# Refining a minibinder against nitrous oxide reductase

The target is nitrous oxide reductase from Flavobacteriales, possibly a single domain of it.

Target sequence: MKNLVLACAIILLSACSSGPKEIAYGVDNCDFCTMTITDKPYGTELVTDKGKVYKFDSVECMISYMNEHDDVPFAHVLTSTMDNPGPLQDVKTCSFLVSPNLPSPMGANITPYSTKEFAVKAQSEYQGEVYSFFQVQSIVKPNHGHTH

Starting binder sequence: SRRFRRELRRLFRELERGVDEDTLREAFRLLRRNGVSERQIESLYRFVKKNAGNRRKVRDFLRFFYNIVFQ

Nothing here is measured: the structures and the effects on binding are all computed predictions.

## Helix 4 and the target's C-terminal tail

The first candidate carries F61A. The binder's Phe61, on helix 4, rests against target Phe32 and Cys33. The mutation is predicted to give a far poorer binder than the starting design, which remains the running best. The candidate cannot be placed on the target with confidence. Alanine keeps only a methyl group, so the likely cause is the loss of a ring that covers these two nonpolar residues.

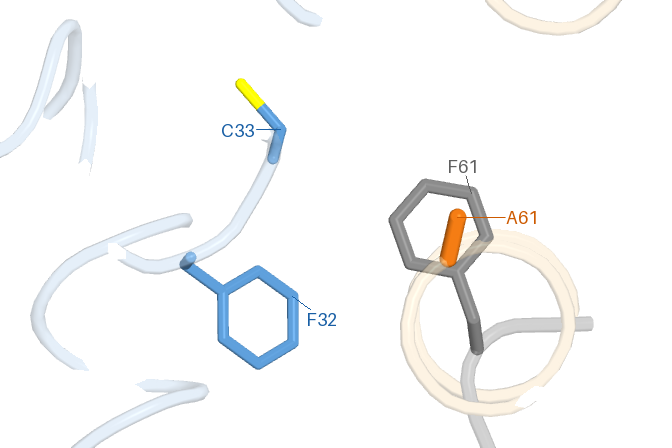
F61A beside target Phe32 and Cys33, with the old side chain in gray, the new one in orange and the target's residues in blue. Each close-up shows one of several predicted models, with close polar atoms joined by dashes; only those that persist from model to model count as bonds in the text.

R56F replaces binder Arg56, which only grazes Thr147 and His148 at the target's C-terminus. It is predicted to leave the binder much weaker, and is dropped. No reliable complex emerges, and such faint original contacts do not explain so large a loss.

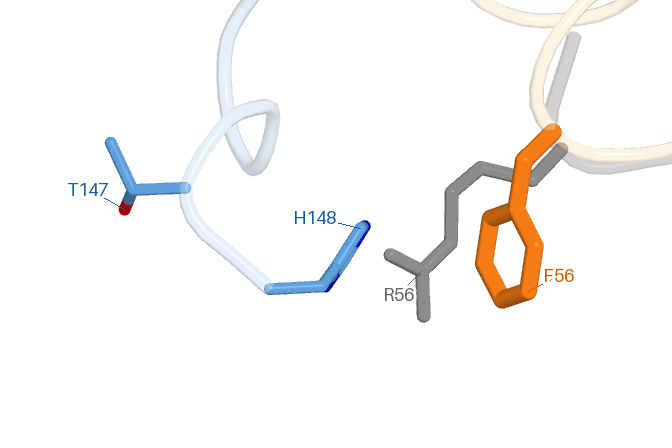
R56F with target Thr147 and His148.

R63D reverses the charge of binder Arg63, which brushes target Asn143 and Gly145. This candidate is predicted to bind the target more tightly and becomes the running best. Asp63 makes similarly light contact, now with target Asn143 and His144. Packing does not account for the gain; an acidic group may simply suit the histidine-rich tail better, or ease repulsion within the arginine-rich binder.

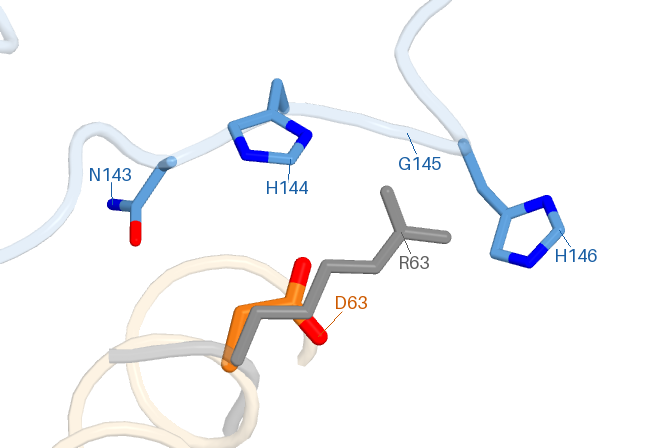
R63D with target Asn143, His144, Gly145 and His146.

## Helix 3 and the loops around target Met35 and Met106

R39L alters helix 3. The binder's Arg39 lies against target Met35 and Pro105, hydrogen-bonds to the backbone of Thr36 and Pro105, and forms a salt bridge with Asp57. With R39L in place, predicted binding is far weaker than for the running best, so arginine stays. The binder's position becomes uncertain. Leucine offers nonpolar surface but neither hydrogen bonds nor charge, which suggests that packing alone is not enough here.

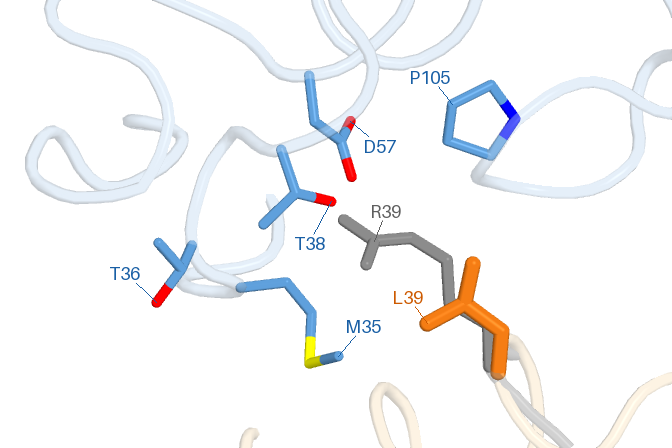
R39L laid onto the earlier design's pose, with target Met35, Thr36, Thr38, Asp57 and Pro105.

F47H changes binder Phe47, which leans on target Cys33. The prediction is that it sharply reduces binding, and it is not kept. His47 only skims target Phe32 and Glu68, and the surrounding interface shifts. Binder Arg46 gains a hydrogen bond to the backbone of target Thr34, and binder Phe64 gains contact with target Val140. However, binder Arg39 no longer presses on target Pro105, and binder Gln40 loses its hold on target Met106. A smaller, more polar ring probably seats helix 3 less well.

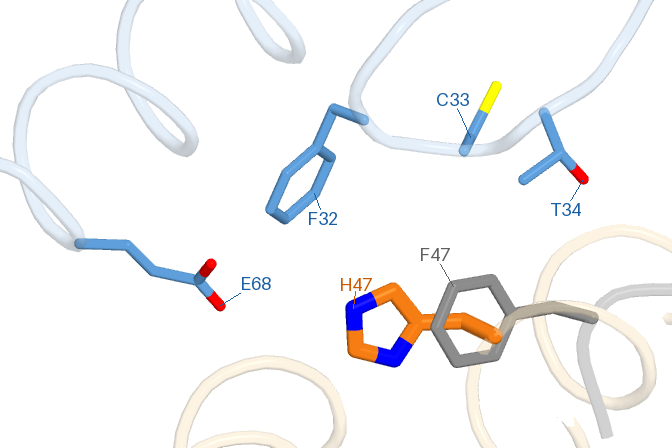
F47H with target Phe32, Cys33, Thr34 and Glu68.

S43F enlarges binder Ser43, which sits against target Met35 and Met106. The candidate is expected to be a far poorer binder than the running best and is set aside. It has no dependable placement on the target. Methionines often pair well with aromatic rings, but there is probably too little room for one here.

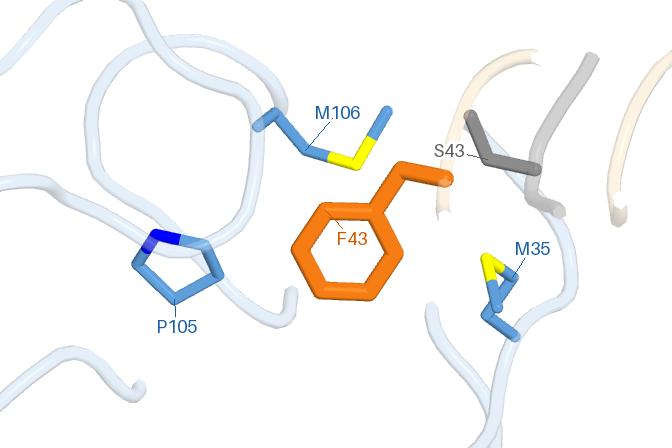
S43F with target Met35, Pro105 and Met106.

R39K returns to binder Arg39, the partner of target Asp57 and of the Thr36 and Pro105 backbone. The mutation leaves a much weaker binder in the prediction and is rejected. No convincing complex forms, although the positive charge is preserved. Lysine's single amino group presumably cannot reproduce the spread of hydrogen bonds made by arginine's flat guanidinium group.

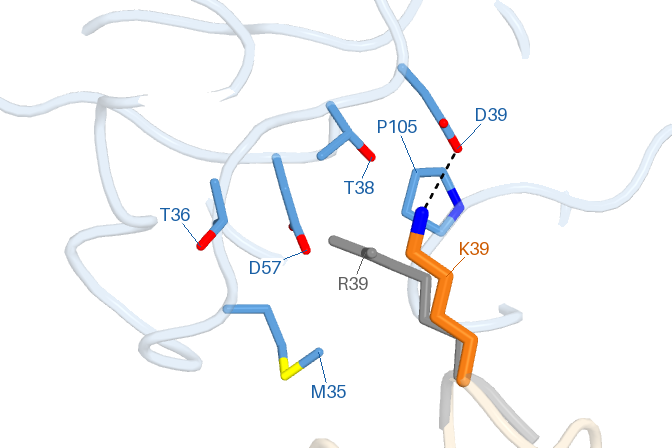
R39K with target Met35, Thr36, Thr38, Asp39, Asp57 and Pro105.

R39Q puts a neutral amide into the same network of contacts. This candidate is predicted to bind the target far more loosely, so the running best retains Arg39. The bound arrangement is again unresolved. Glutamine can donate hydrogen bonds but is shorter and uncharged. Together, the three replacements suggest that the site needs arginine's reach, charge and geometry at once.

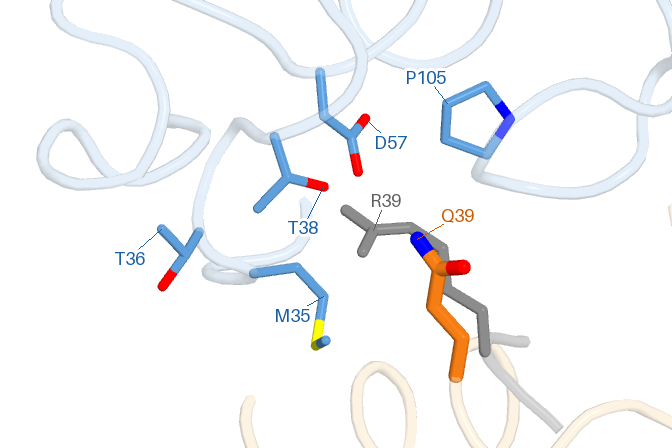
R39Q with target Met35, Thr36, Thr38, Asp57 and Pro105.

S43K/F47M/Q71L changes three binder residues: Ser43, against target Met35 and Met106; Phe47, against target Cys33; and the terminal Gln71, against target Lys141. With these in place, computed binding is far weaker than for the running best, and none is carried forward. Lys43 contacts target Pro105 and Met106 and hydrogen-bonds to the Pro105 backbone. Met47 still meets target Cys33, while Leu71 lies on target Ala108 and Ile139, and binder Asp60 comes against target Glu68.

Meanwhile, binder Arg39 loses its contacts with target Met35, Thr36 and Asp57. The long lysine may displace it, though the effects of the three mutations cannot be separated. New contacts need not make up for the ones they disturb.

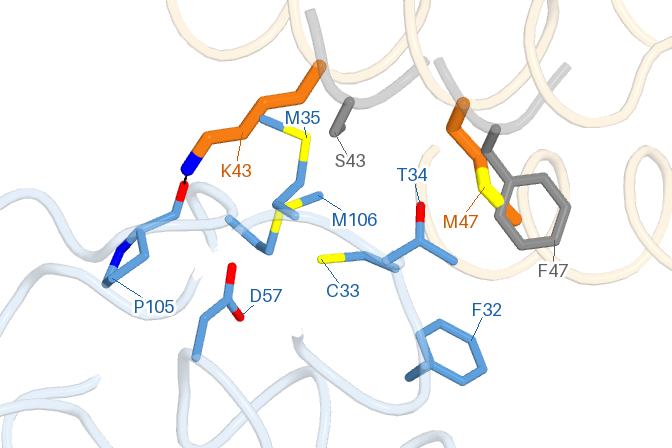
S43K/F47M with target Phe32, Cys33, Thr34, Met35, Asp57, Pro105 and Met106.

S43A removes the hydroxyl of binder Ser43, next to target Met35 and Met106. The prediction is that it enhances binding, and this candidate becomes the running best. Ala43 touches the same two methionines. A small nonpolar side chain plausibly fits where phenylalanine or lysine would crowd, while avoiding the cost of burying a hydroxyl.

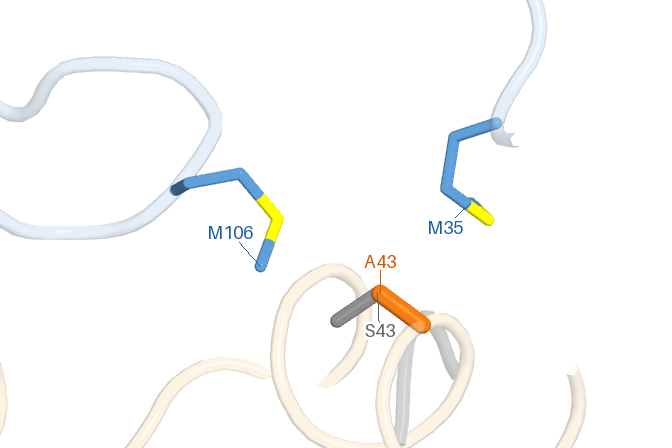
S43A with target Met35 and Met106.

E42I replaces binder Glu42, which also lies against target Met35. The result is predicted to be a poorer binder than the running best and is discarded. Ile42 keeps that contact, so the contacts offer no explanation. A flexible polar side chain may suit this position better than a branched hydrophobic one.

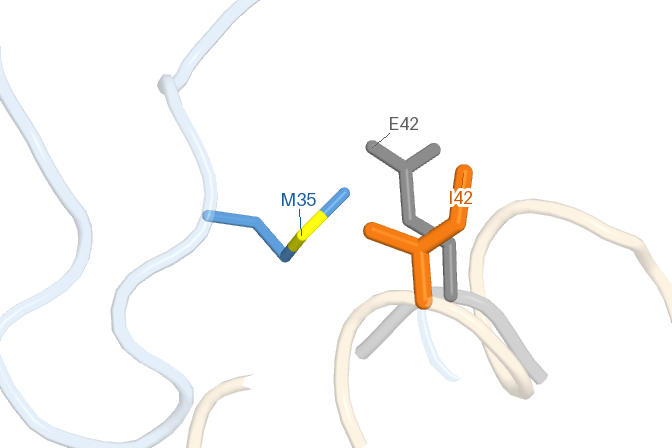
E42I with target Met35.

## The aromatic patch and the edges of the interface

F64Y adds a hydroxyl to binder Phe64, on helix 4, which nestles among the target's Phe32, Glu60, Ser64, Met106 and Val140. It is predicted to leave the binder much weaker, so phenylalanine stays. Tyr64 still reaches target Phe32, Ser64 and Val140 but loses Glu60 and Met106. The pocket probably cannot take the extra polar group without shifting the ring.

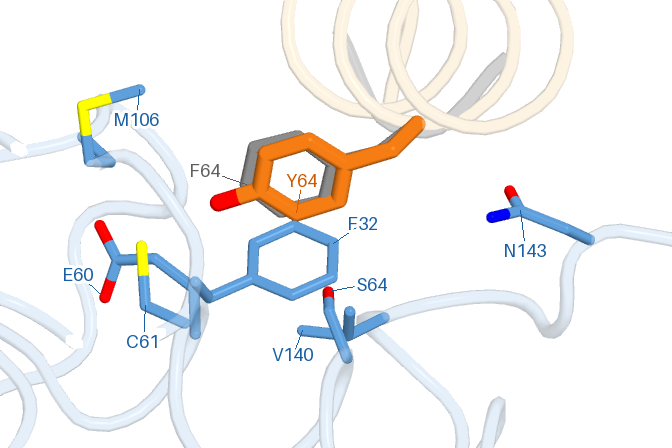
F64Y with target Phe32, Glu60, Cys61, Ser64, Met106, Val140 and Asn143.

R9W lies on helix 1, where binder Arg9 has no lasting contact with the target. This candidate is predicted to bind about as tightly as the running best and is not adopted. Trp9 reaches target Thr147, but a contact on what may be a mobile tail seems to add little.

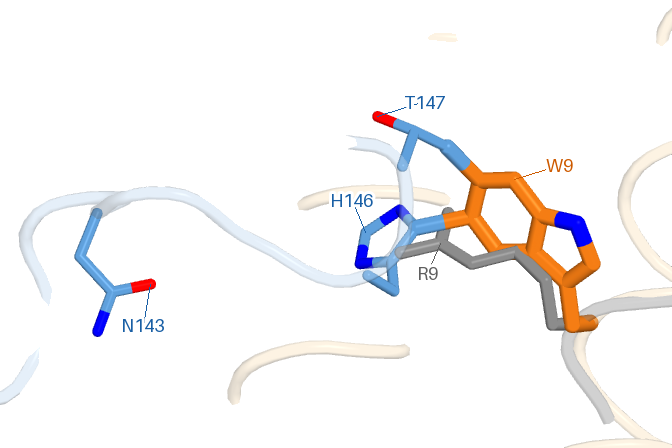
R9W with target Asn143, His146 and Thr147.

Q40F replaces binder Gln40, on helix 3, which lies along target Met106 and hydrogen-bonds to its backbone. With Q40F in place, modelled binding is far weaker than for the running best, and glutamine is retained. The complex can no longer be predicted reliably. Phenylalanine cannot make the hydrogen bond, and its bulk may also obstruct the target loop.

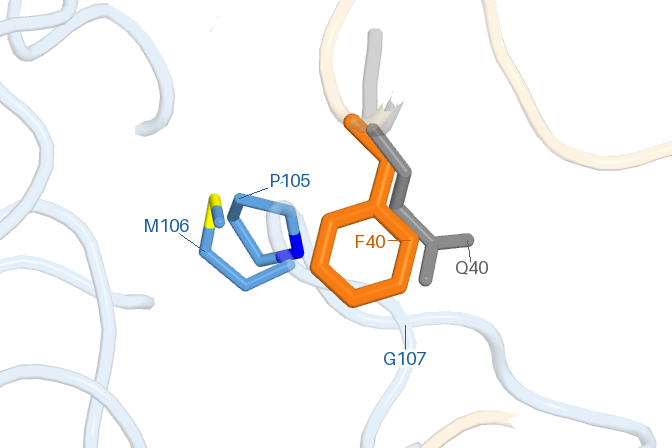
Q40F with target Pro105, Met106 and Gly107.

D60N changes binder Asp60, on helix 4, whose negative charge sits near that of target Glu68. The predicted effect is enhanced binding, making this candidate the running best. Asn60 has only marginal contact with Glu68. Because asparagine keeps nearly the same shape without the charge, relief of repulsion is the likely benefit.

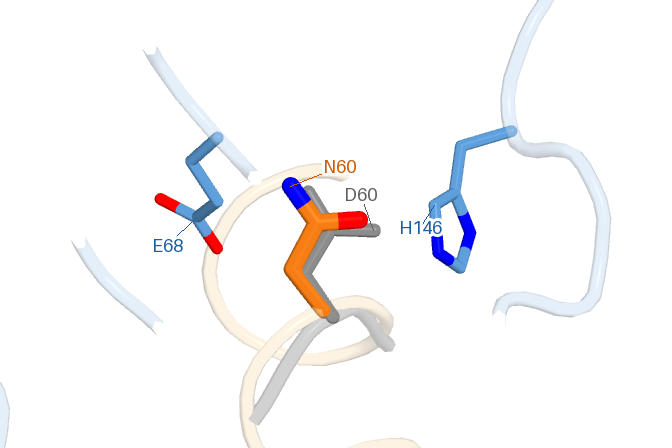
D60N with target Glu68 and His146.

## Helix 3 along target Cys33, Thr34 and Met35

R46Q shortens binder Arg46, which hydrogen-bonds to the backbone of target Thr34 and rests on Met35. The candidate is expected to be roughly on par with the running best, which stays unchanged. Gln46 only brushes those two residues, suggesting that arginine's contacts here bring little net benefit.

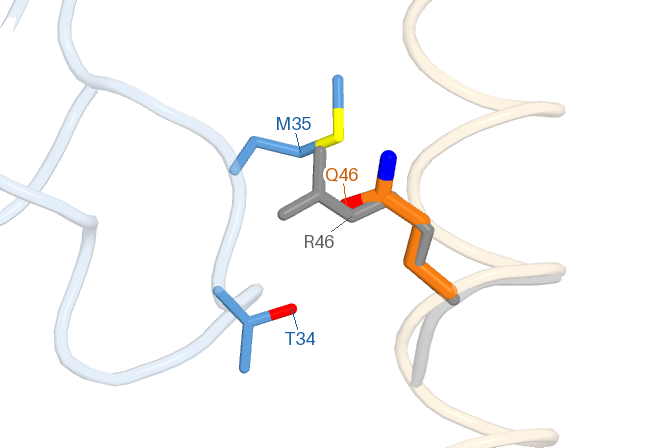
R46Q with target Thr34 and Met35.

F47H recurs, now in a binder that has acquired Ala43 and Asn60 and whose Phe47 still leans on target Cys33. It is predicted to leave the binder weaker, and is not kept. His47 makes only glancing contact with target Phe32, Cys33 and Thr34, and binder Gln71 loses a hydrogen bond to the backbone of target Ala108. A loss in both backgrounds supports the inference that this patch prefers the nonpolar ring.

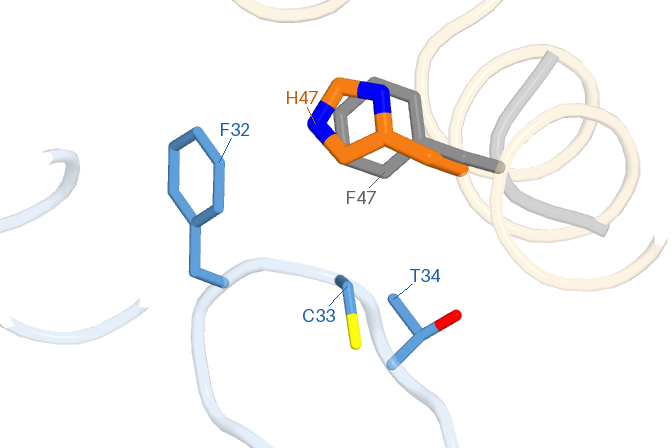
F47H with target Phe32, Cys33 and Thr34.

F28L/E42Q/R46Q combines a mutation on helix 2 with two on helix 3. Binder Phe28 has no persistent target contact, binder Glu42 and Arg46 both touch target Met35, and Arg46 also bonds to the backbone of target Thr34. This candidate is predicted to bind the target more tightly and becomes the running best. Leu28 likewise makes no persistent contact, and Gln42 remains against target Met35. Gln46 now hydrogen-bonds to both the backbone and the side chain of target Thr34, while binder Gln71 loses its bond to the backbone of target Ala108.

Since R46Q alone makes little difference, the gain presumably involves one or both of the other mutations, perhaps acting together with it. No single one can be given the credit.

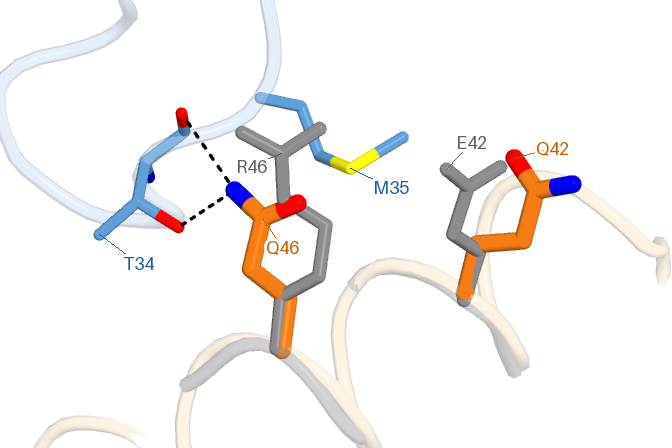
E42Q/R46Q with target Thr34 and Met35.

## The interface as a whole

The best design overall carries F28L/E42Q/S43A/R46Q/D60N/R63D. It is predicted to bind far better than the starting design, and its interface is modelled with confidence.

Final binder sequence: SRRFRRELRRLFRELERGVDEDTLREALRLLRRNGVSERQIQALYQFVKKNAGNRRKVRNFLDFFYNIVFQ

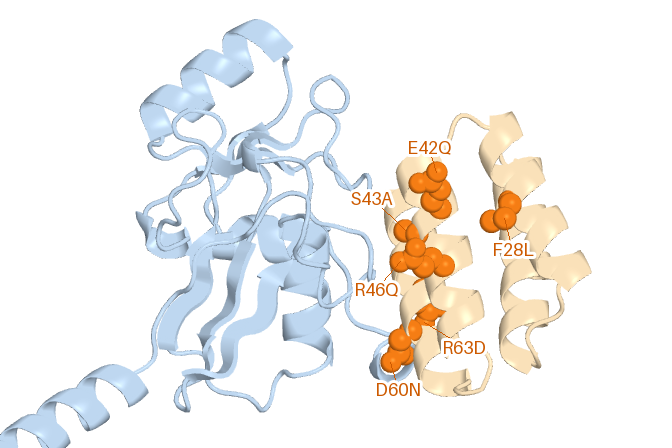
The whole final complex, with the target in pale blue, the binder in pale orange and the side chains that differ from the start as orange spheres.

The predictions favor a binder that engages this target through helices 3 and 4. On helix 3, they favor Arg39 for target Asp57 and the Thr36 backbone, Gln40 for the backbone of target Met106, and a small nonpolar Ala43 against target Met35 and Met106. Phenylalanines at binder positions 47, 61 and 64 cover the patch around target Phe32 and Cys33. Binder Ile68 and Gln71 extend the interface to target Gly107 and Ala108, although neither is tested alone.

At the edges, the predictions favor a neutral binder Asn60 near target Glu68 and an acidic Asp63 by the target's tail, where it finally hydrogen-bonds to the His144 backbone. Glutamines at binder positions 42 and 46 are favored as part of a set with Leu28. The changes to avoid in the binder are replacing Arg39, even with lysine; putting phenylalanine at 40, 43 or 56, or isoleucine at 42; and shrinking the three interface rings or making them more polar.